# An antibody Fv against a BsuPI domain

We start with an antibody Fv that sits across the strands of a bacterial target, an intracellular proteinase inhibitor BsuPI domain-containing protein.

Target sequence: MNIMLFLGFLTFLYGSDNNQDLLEIDLRERLVNDNQIRIVVQIDNNSKREISKLDGFLLQINNKGNVISEKRITFLELADGVLKPKKSVSKFIVFPLNQTRPDRYEFYVGKVRFRNDYRVYTYHPAIGFYRVD

Starting design: VH: DVQLQESGPSLVKPSQTLSLTCSVTGDSVTSGYWSWIRKFPGNRLEYMGYVDDDGDIIYNPSLKSRISITRDTSKNQYYLDLNSVTTEDTATYYCANLDRNYWGQGTLVTVSA VL: DIVLTQSPATLSVTPGNSVSLSCRASQSVGVFSHWYQQKSHESPRLLIKYASNRMSGIPSRFRGRGRGTRFRLSINSVETEDFGMYFCQQSFFMISTFGGGTKLEIK

The two are predicted to dock like this:
Amino acid sequence: MNIMLFLGFLTFLYGSDNNQDLLEIDLRERLVNDNQIRIVVQIDNNSKREISKLDGFLLQINNKGNVISEKRITFLELADGVLKPKKSVSKFIVFPLNQTRPDRYEFYVGKVRFRNDYRVYTYHPAIGFYRVD
Amino acid sequence: DVQLQESGPSLVKPSQTLSLTCSVTGDSVTSGYWSWIRKFPGNRLEYMGYVDDDGDIIYNPSLKSRISITRDTSKNQYYLDLNSVTTEDTATYYCANLDRNYWGQGTLVTVSA
Amino acid sequence: DIVLTQSPATLSVTPGNSVSLSCRASQSVGVFSHWYQQKSHESPRLLIKYASNRMSGIPSRFRGRGRGTRFRLSINSVETEDFGMYFCQQSFFMISTFGGGTKLEIK
Repeated sequence: MNIMLFLGFLTFLYGSDNNQDLLEIDLRERLVNDNQIRIVVQIDNNSKREISKLDGFLLQINNKGNVISEKRITFLELADGVLKPKKSVSKFIVFPLNQTRPDRYEFYVGKVRFRNDYRVYTYHPAIGFYRVD
Repeated sequence: DVQLQESGPSLVKPSQTLSLTCSVTGDSVTSGYWSWIRKFPGNRLEYMGYVDDDGDIIYNPSLKSRISITRDTSKNQYYLDLNSVTTEDTATYYCANLDRNYWGQGTLVTVSA
Repeated sequence: DIVLTQSPATLSVTPGNSVSLSCRASQSVGVFSHWYQQKSHESPRLLIKYASNRMSGIPSRFRGRGRGTRFRLSINSVETEDFGMYFCQQSFFMISTFGGGTKLEIK
């Protein structure tokens, strides 16, 4: 019965311009050649904190709604420095273009850690960051 | 072949700590998500928490005050400690890696005086 | 907290007939819903991952579908080895939850 603590995703569609996502996630499809497609995942840090660890998962979903691939993406490990406020990181995955003709790609944040912070967070656009450890 | 094997006492007295070991062969506890799951009488399953490949540990909030999950990478084992048990903690305890579909055989732990 | 509500709690079926099991999530879990079978004295067995992806070695009579808050497991032409407990599980949030289970039993 905790639904009323978190508004449904439909309320996000009607939010004001001041309801900025603390991480902006952008997926771009780029054909590499006749047989390959590149999915670029870019994450913009719109928070006020430095991010020292960031990973997530990219799903490939066909036109029937079936998940046909799941790929882990690591944007930052602790040795890679930090993603500062107002900066971006990007990574890409190349998929075959074949008879399955994937229709959609979805990206979900996994772990987020902030500089000088031992706590482990995750991120959902409707909620923002929340601690999971 | 990957195998997960639970070990520990089958009987624990109330107020004591329940301690279990999961021994993993065929894969490394330094890779992936290694969890504890329990099944109560009446067939209810509860996900208790996990340790991941970074060594980060995430607990079910309902257990957070009583639970500890740790690992020993040199022995390829991970552990469950559940403090201050009551008869309501009687369950079959499984170690598992759900992402890779690994399950132990389960061990029944009874909490009684 | 994500609550998974399974229905019915018990399903009595004659072998050869088809059944459908339901799982409803209290908030959207996207495609991150999974189905397990558990027979007496055995560990859970993953049947369906990501709502609809049948695992290797699982018979084609098992079919899953759903997205968001509503998920179903269908078993066409139930066989005697299919009787047991069935659980849905969500992995959208880092602490997973399980449904209360559906017992599939011989009529």

Numbering runs sequentially along each chain. Binder residues carry VH or VL; residues without a chain label belong to the target. Every structure and effect here is a prediction, with no binding measurements behind it.

Aspartates in CDR-H2 face K53, R72, K111 and R113. CDR-L3 rests against T122, H124 and V132, while CDR-L1 and CDR-L2 cover L59, V67 and Y108. Each design is compared with its parent sequence, the best one so far.

## CDR-H2 and the basic patch

We begin with VH D54E. The aspartate forms salt bridges with K53 and K111, close to the acidic E77. This variant is predicted to show much weaker binding than the parent sequence. No reliable pose emerges. Since the charge is unchanged, the extra methylene may push the carboxylate out of position.

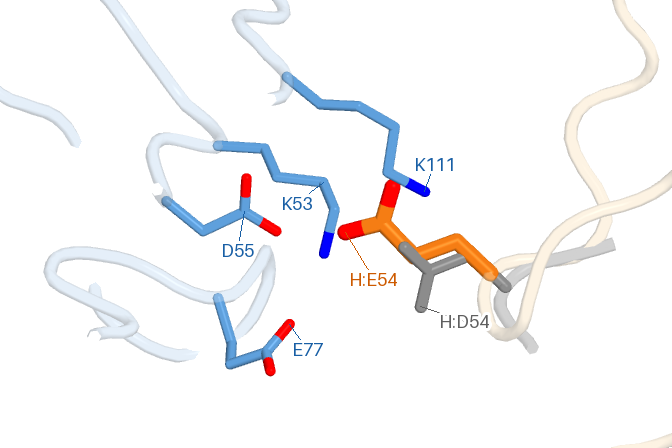
VH D54E overlaid on the parent pose near K53, D55, E77 and K111, with the old side chain gray, the new one orange and target residues blue. Only one of the repeated predictions is pictured each time, with dashes for its possible hydrogen bonds; the description keeps to bonds found in a majority of the models.

Next door, VH D53G removes an aspartate paired with R72. With it installed, the binder is predicted to prove far inferior, and cannot be placed with confidence. Glycine gives up the charge and may also loosen the loop, so we keep the aspartate.

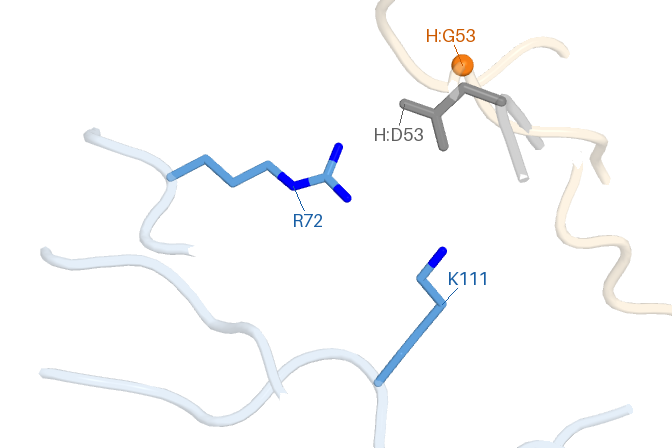
VH D53G, with R72 and K111.

## CDR-L3, CDR-L1 and their surroundings

VL M94L replaces a methionine lying against G110, K111, T122 and V132. If you make this substitution, predicted binding goes up. Leucine keeps those partners, and VL F93 gains contact with I127. A less flexible hydrophobic side chain probably settles better here. This becomes the parent sequence.

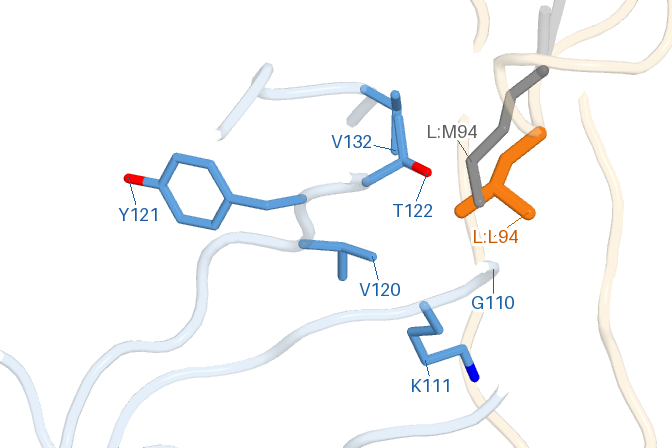
VL M94L among G110, K111, T122 and V132.

Now we combine VH D52E, VL F32Y and VL L94I. The old residues respectively pair with K111, touch L59 and Y108, and fill the site we just saw. The variant is expected to bind far more weakly than its parent. Its placement is uncertain, and we cannot separate the effects of a longer acid, an added hydroxyl and a shifted branch.

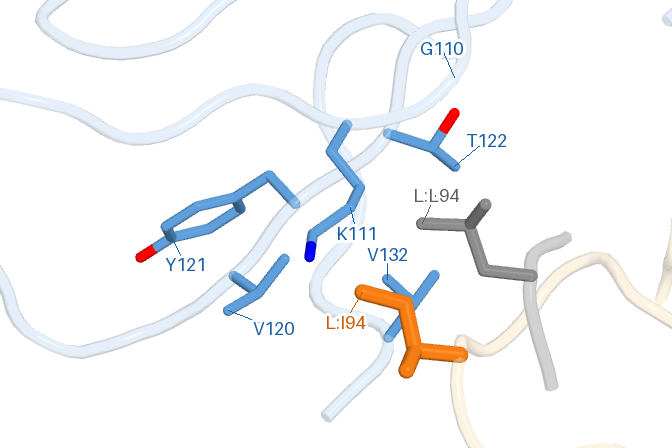
VL L94I, with G110, K111, T122 and V132.

VL F93I exchanges a ring that contacts H124, I127 and Y130. With isoleucine installed, we expect a much poorer binder. No dependable pose is found. Isoleucine is still hydrophobic, but branching right beside the backbone may be the wrong shape.

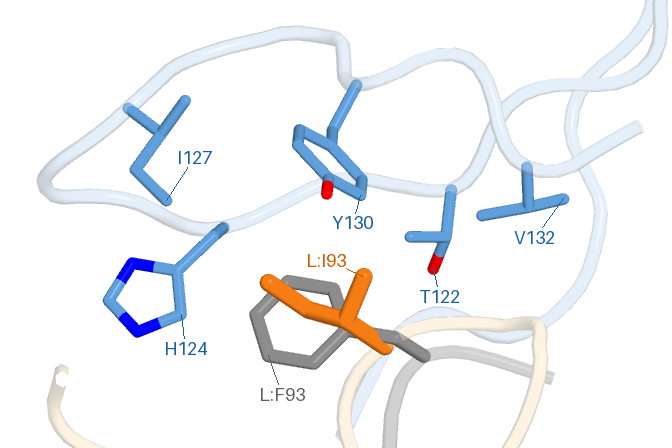
VL F93I overlaid on the parent pose, with H124, I127 and Y130.

VL G30E adds a side chain where glycine has no lasting contact. Make this substitution, and predicted binding rises sharply. Glutamate lies against Y108 and hydrogen-bonds to H124, although VL S28 and VL F93 lose contacts with that histidine. The likely benefit is that its carbon stem supplies packing while its tip accepts a hydrogen bond. We carry it forward.

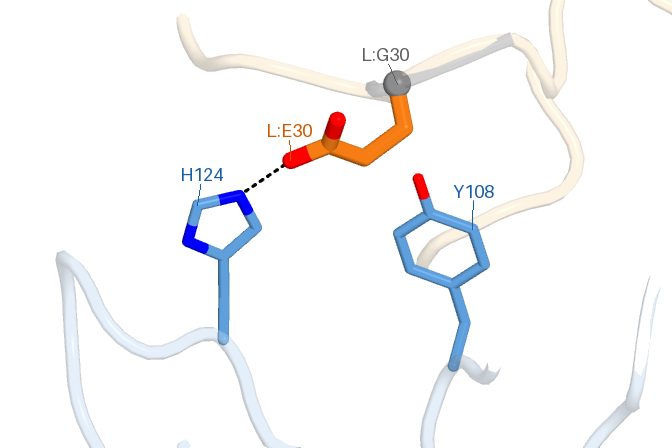
VL G30E, with Y108 and H124.

VL I95T alters a residue that only grazes V132. This variant is predicted to show weaker binding than the parent sequence. Threonine grazes V132 too, but VL L94 loses G110 and VH Y33 loses a hydrogen bond to R72. Perhaps the larger, nonpolar isoleucine supports the surrounding loops.

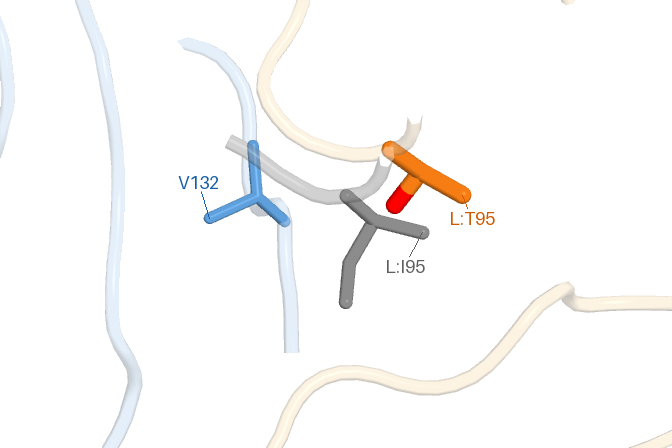
VL I95T beside V132.

The next design joins VL Q27L, VL F92Y and VL L94V. The glutamine touches I127, the phenylalanine Y108 and H124, and the leucine G110, K111, T122 and V132. With these installed, the binder is predicted to be inferior. The first two positions keep their partners, while valine reaches only V132. Its shortness is a plausible cause, though this design does not isolate it.

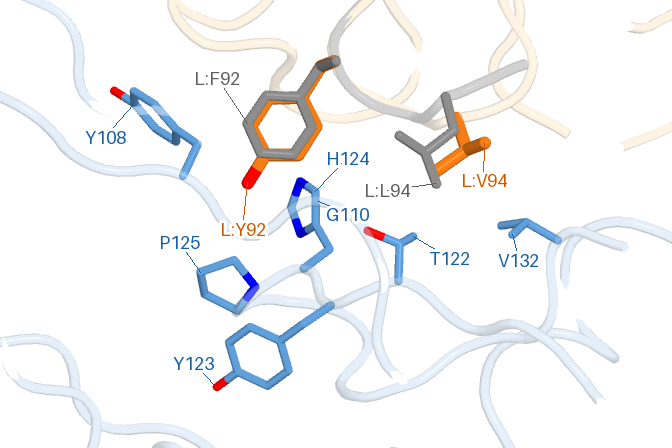
VL L94V and VL F92Y, with the parent overlaid on the new pose, near Y108, G110, T122, H124 and V132.

## The VH loops and the VL contact surface

VH I57T changes a CDR-H2 residue with no persistent target contact. If you make it, computed binding goes down. Threonine makes no steady contact either, and VH D54 actually escapes a like-charge approach to D55. The contacts do not explain this result.

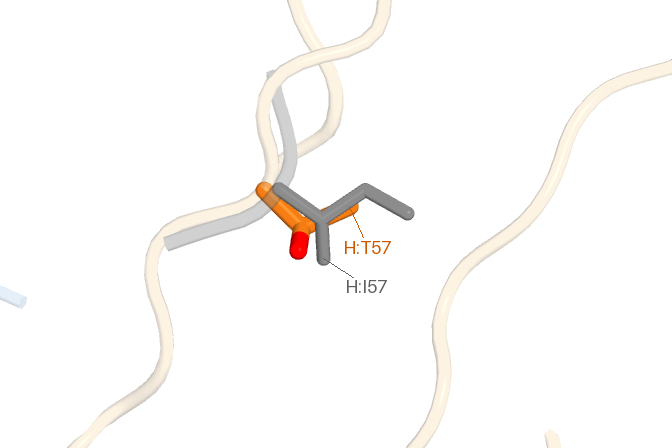
VH I57T, with no target residue near enough to draw.

Now take VH Y33L, VL F32L and VL F93L together. The tyrosine hydrogen-bonds to R72, VL F32 touches L59 and Y108, and VL F93 now meets T122, I127 and Y130. The variant is predicted to show stronger binding than its parent.

The pose shifts. VH L33 has no stable contact, and VH D53 loses its salt bridge to R72. VL L93 keeps the ring's partners, while VL L32 touches Y108 and F57, which VL Y50 now reaches too. Smaller side chains may let VL seat better, but this design alone cannot assign credit. All three substitutions enter the parent sequence.

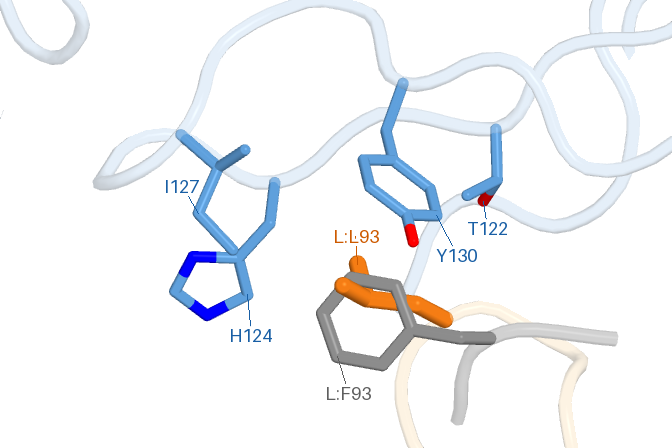
VL F93L, with T122, H124, I127 and Y130.

VL L32F puts the ring back in place of the leucine touching F57 and Y108. With it installed, we expect an inferior binder. Phenylalanine keeps only Y108, VL Y50 also loses F57, and VL N53 loses V67 and I68. The ring's bulk may hold CDR-L2 away, which suggests leucine is the better fit in this background.

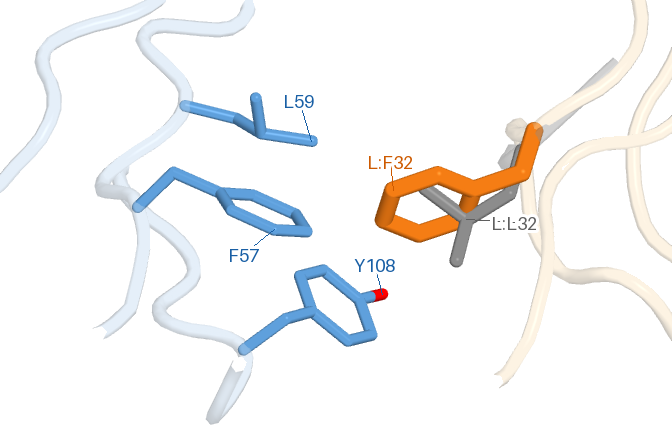
VL L32F, with F57, L59 and Y108.

## CDR-L2 and the neighboring loops

VL S52R replaces a serine that touches N66 and hydrogen-bonds to the V67 backbone. Make this change, and predicted binding falls. Arginine instead contacts G65 and bonds to the K64 backbone. VL E30 loses its bond to H124, although VH D53 regains R72. The long side chain seems to disturb a close fit that serine allows.

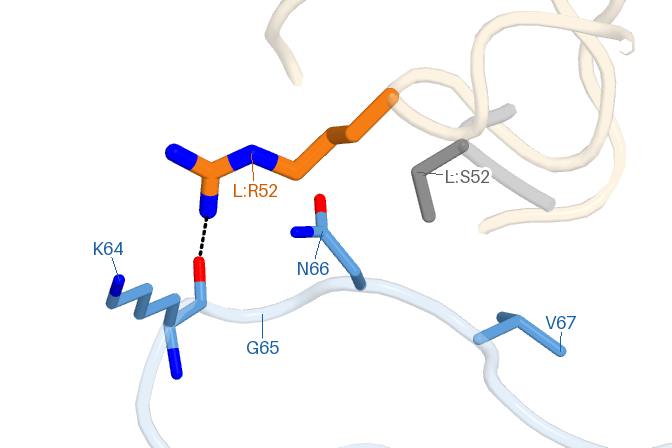
VL S52R beside K64, G65, N66 and V67.

VL L93E puts a charge where leucine meets T122, I127 and Y130. The variant is expected to bind much more weakly than the parent sequence. It yields no trustworthy pose, probably because a carboxylate is costly to bury against this largely nonpolar patch.

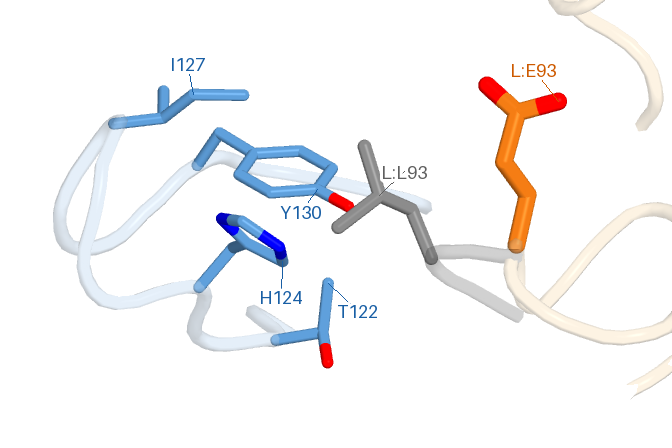
VL L93E, with T122, H124, I127 and Y130.

Another design combines VH D52E, VL L32S and VL Y50D. The aspartate pairs with K111, and the leucine touches F57 and Y108. The tyrosine covers F57, L59, V67 and E70, hydrogen-bonding to the glutamate. With these installed, the binder is predicted to prove far inferior. No convincing pose results. Lost hydrophobic packing and an acid facing E70 could both hurt, as could the longer VH side chain.

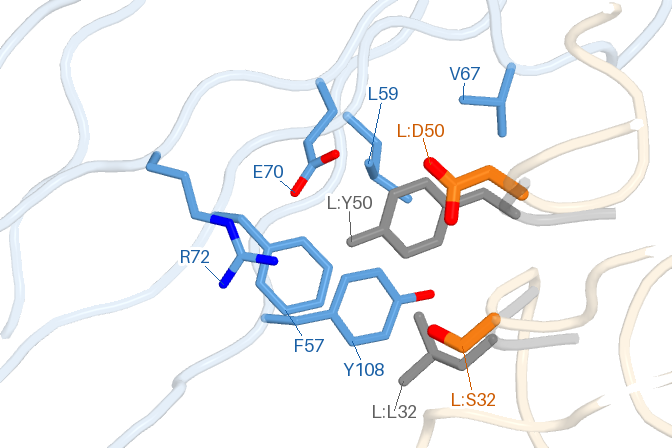
VL Y50D and VL L32S overlaid on the parent pose, with F57, L59, V67, E70 and Y108.

## What this target wants

The best design carries VH Y33L with VL G30E, F32L, F93L and M94L. It has a confidently modelled interface and is predicted to bind far better than the starting design.

Final design: VH: DVQLQESGPSLVKPSQTLSLTCSVTGDSVTSGLWSWIRKFPGNRLEYMGYVDDDGDIIYNPSLKSRISITRDTSKNQYYLDLNSVTTEDTATYYCANLDRNYWGQGTLVTVSA VL: DIVLTQSPATLSVTPGNSVSLSCRASQSVEVLSHWYQQKSHESPRLLIKYASNRMSGIPSRFRGRGRGTRFRLSINSVETEDFGMYFCQQSFLLISTFGGGTKLEIK

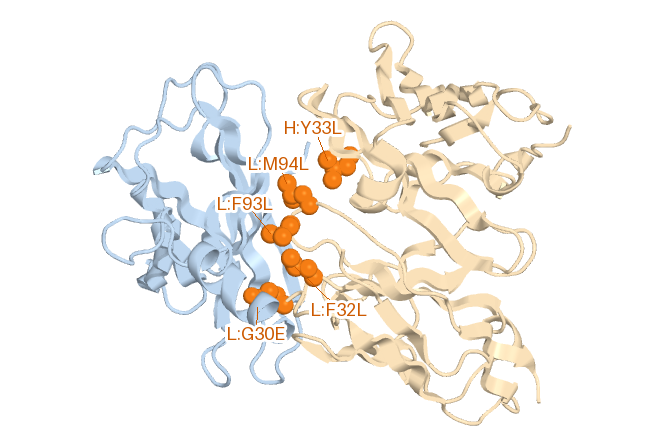
The final complex, target pale blue and binder pale orange, with side chains that differ from the start as orange spheres.

The predictions favor short acids facing K53, K111 and R113, supplied by VH D52, D54 and D56. On the neighboring nonpolar surface, they favor leucine at VL 32, 93 and 94, contacting F57, Y108, T122, I127, Y130 and V132, with VL F92 beside them. The clearest single gain comes from glutamate at VL 30, reaching Y108 and H124. In CDR-L2, the favored design keeps aromatic VL Y50 against F57 and E70, and small VL S52 against the V67 backbone.

The same predictions argue against lengthening VH D54, glycine at VH 53, isoleucine or glutamate at VL 93, and extra bulk at VL 32 or 52. They also favor keeping VH I57 and VL I95, even though these make little or no contact with the target.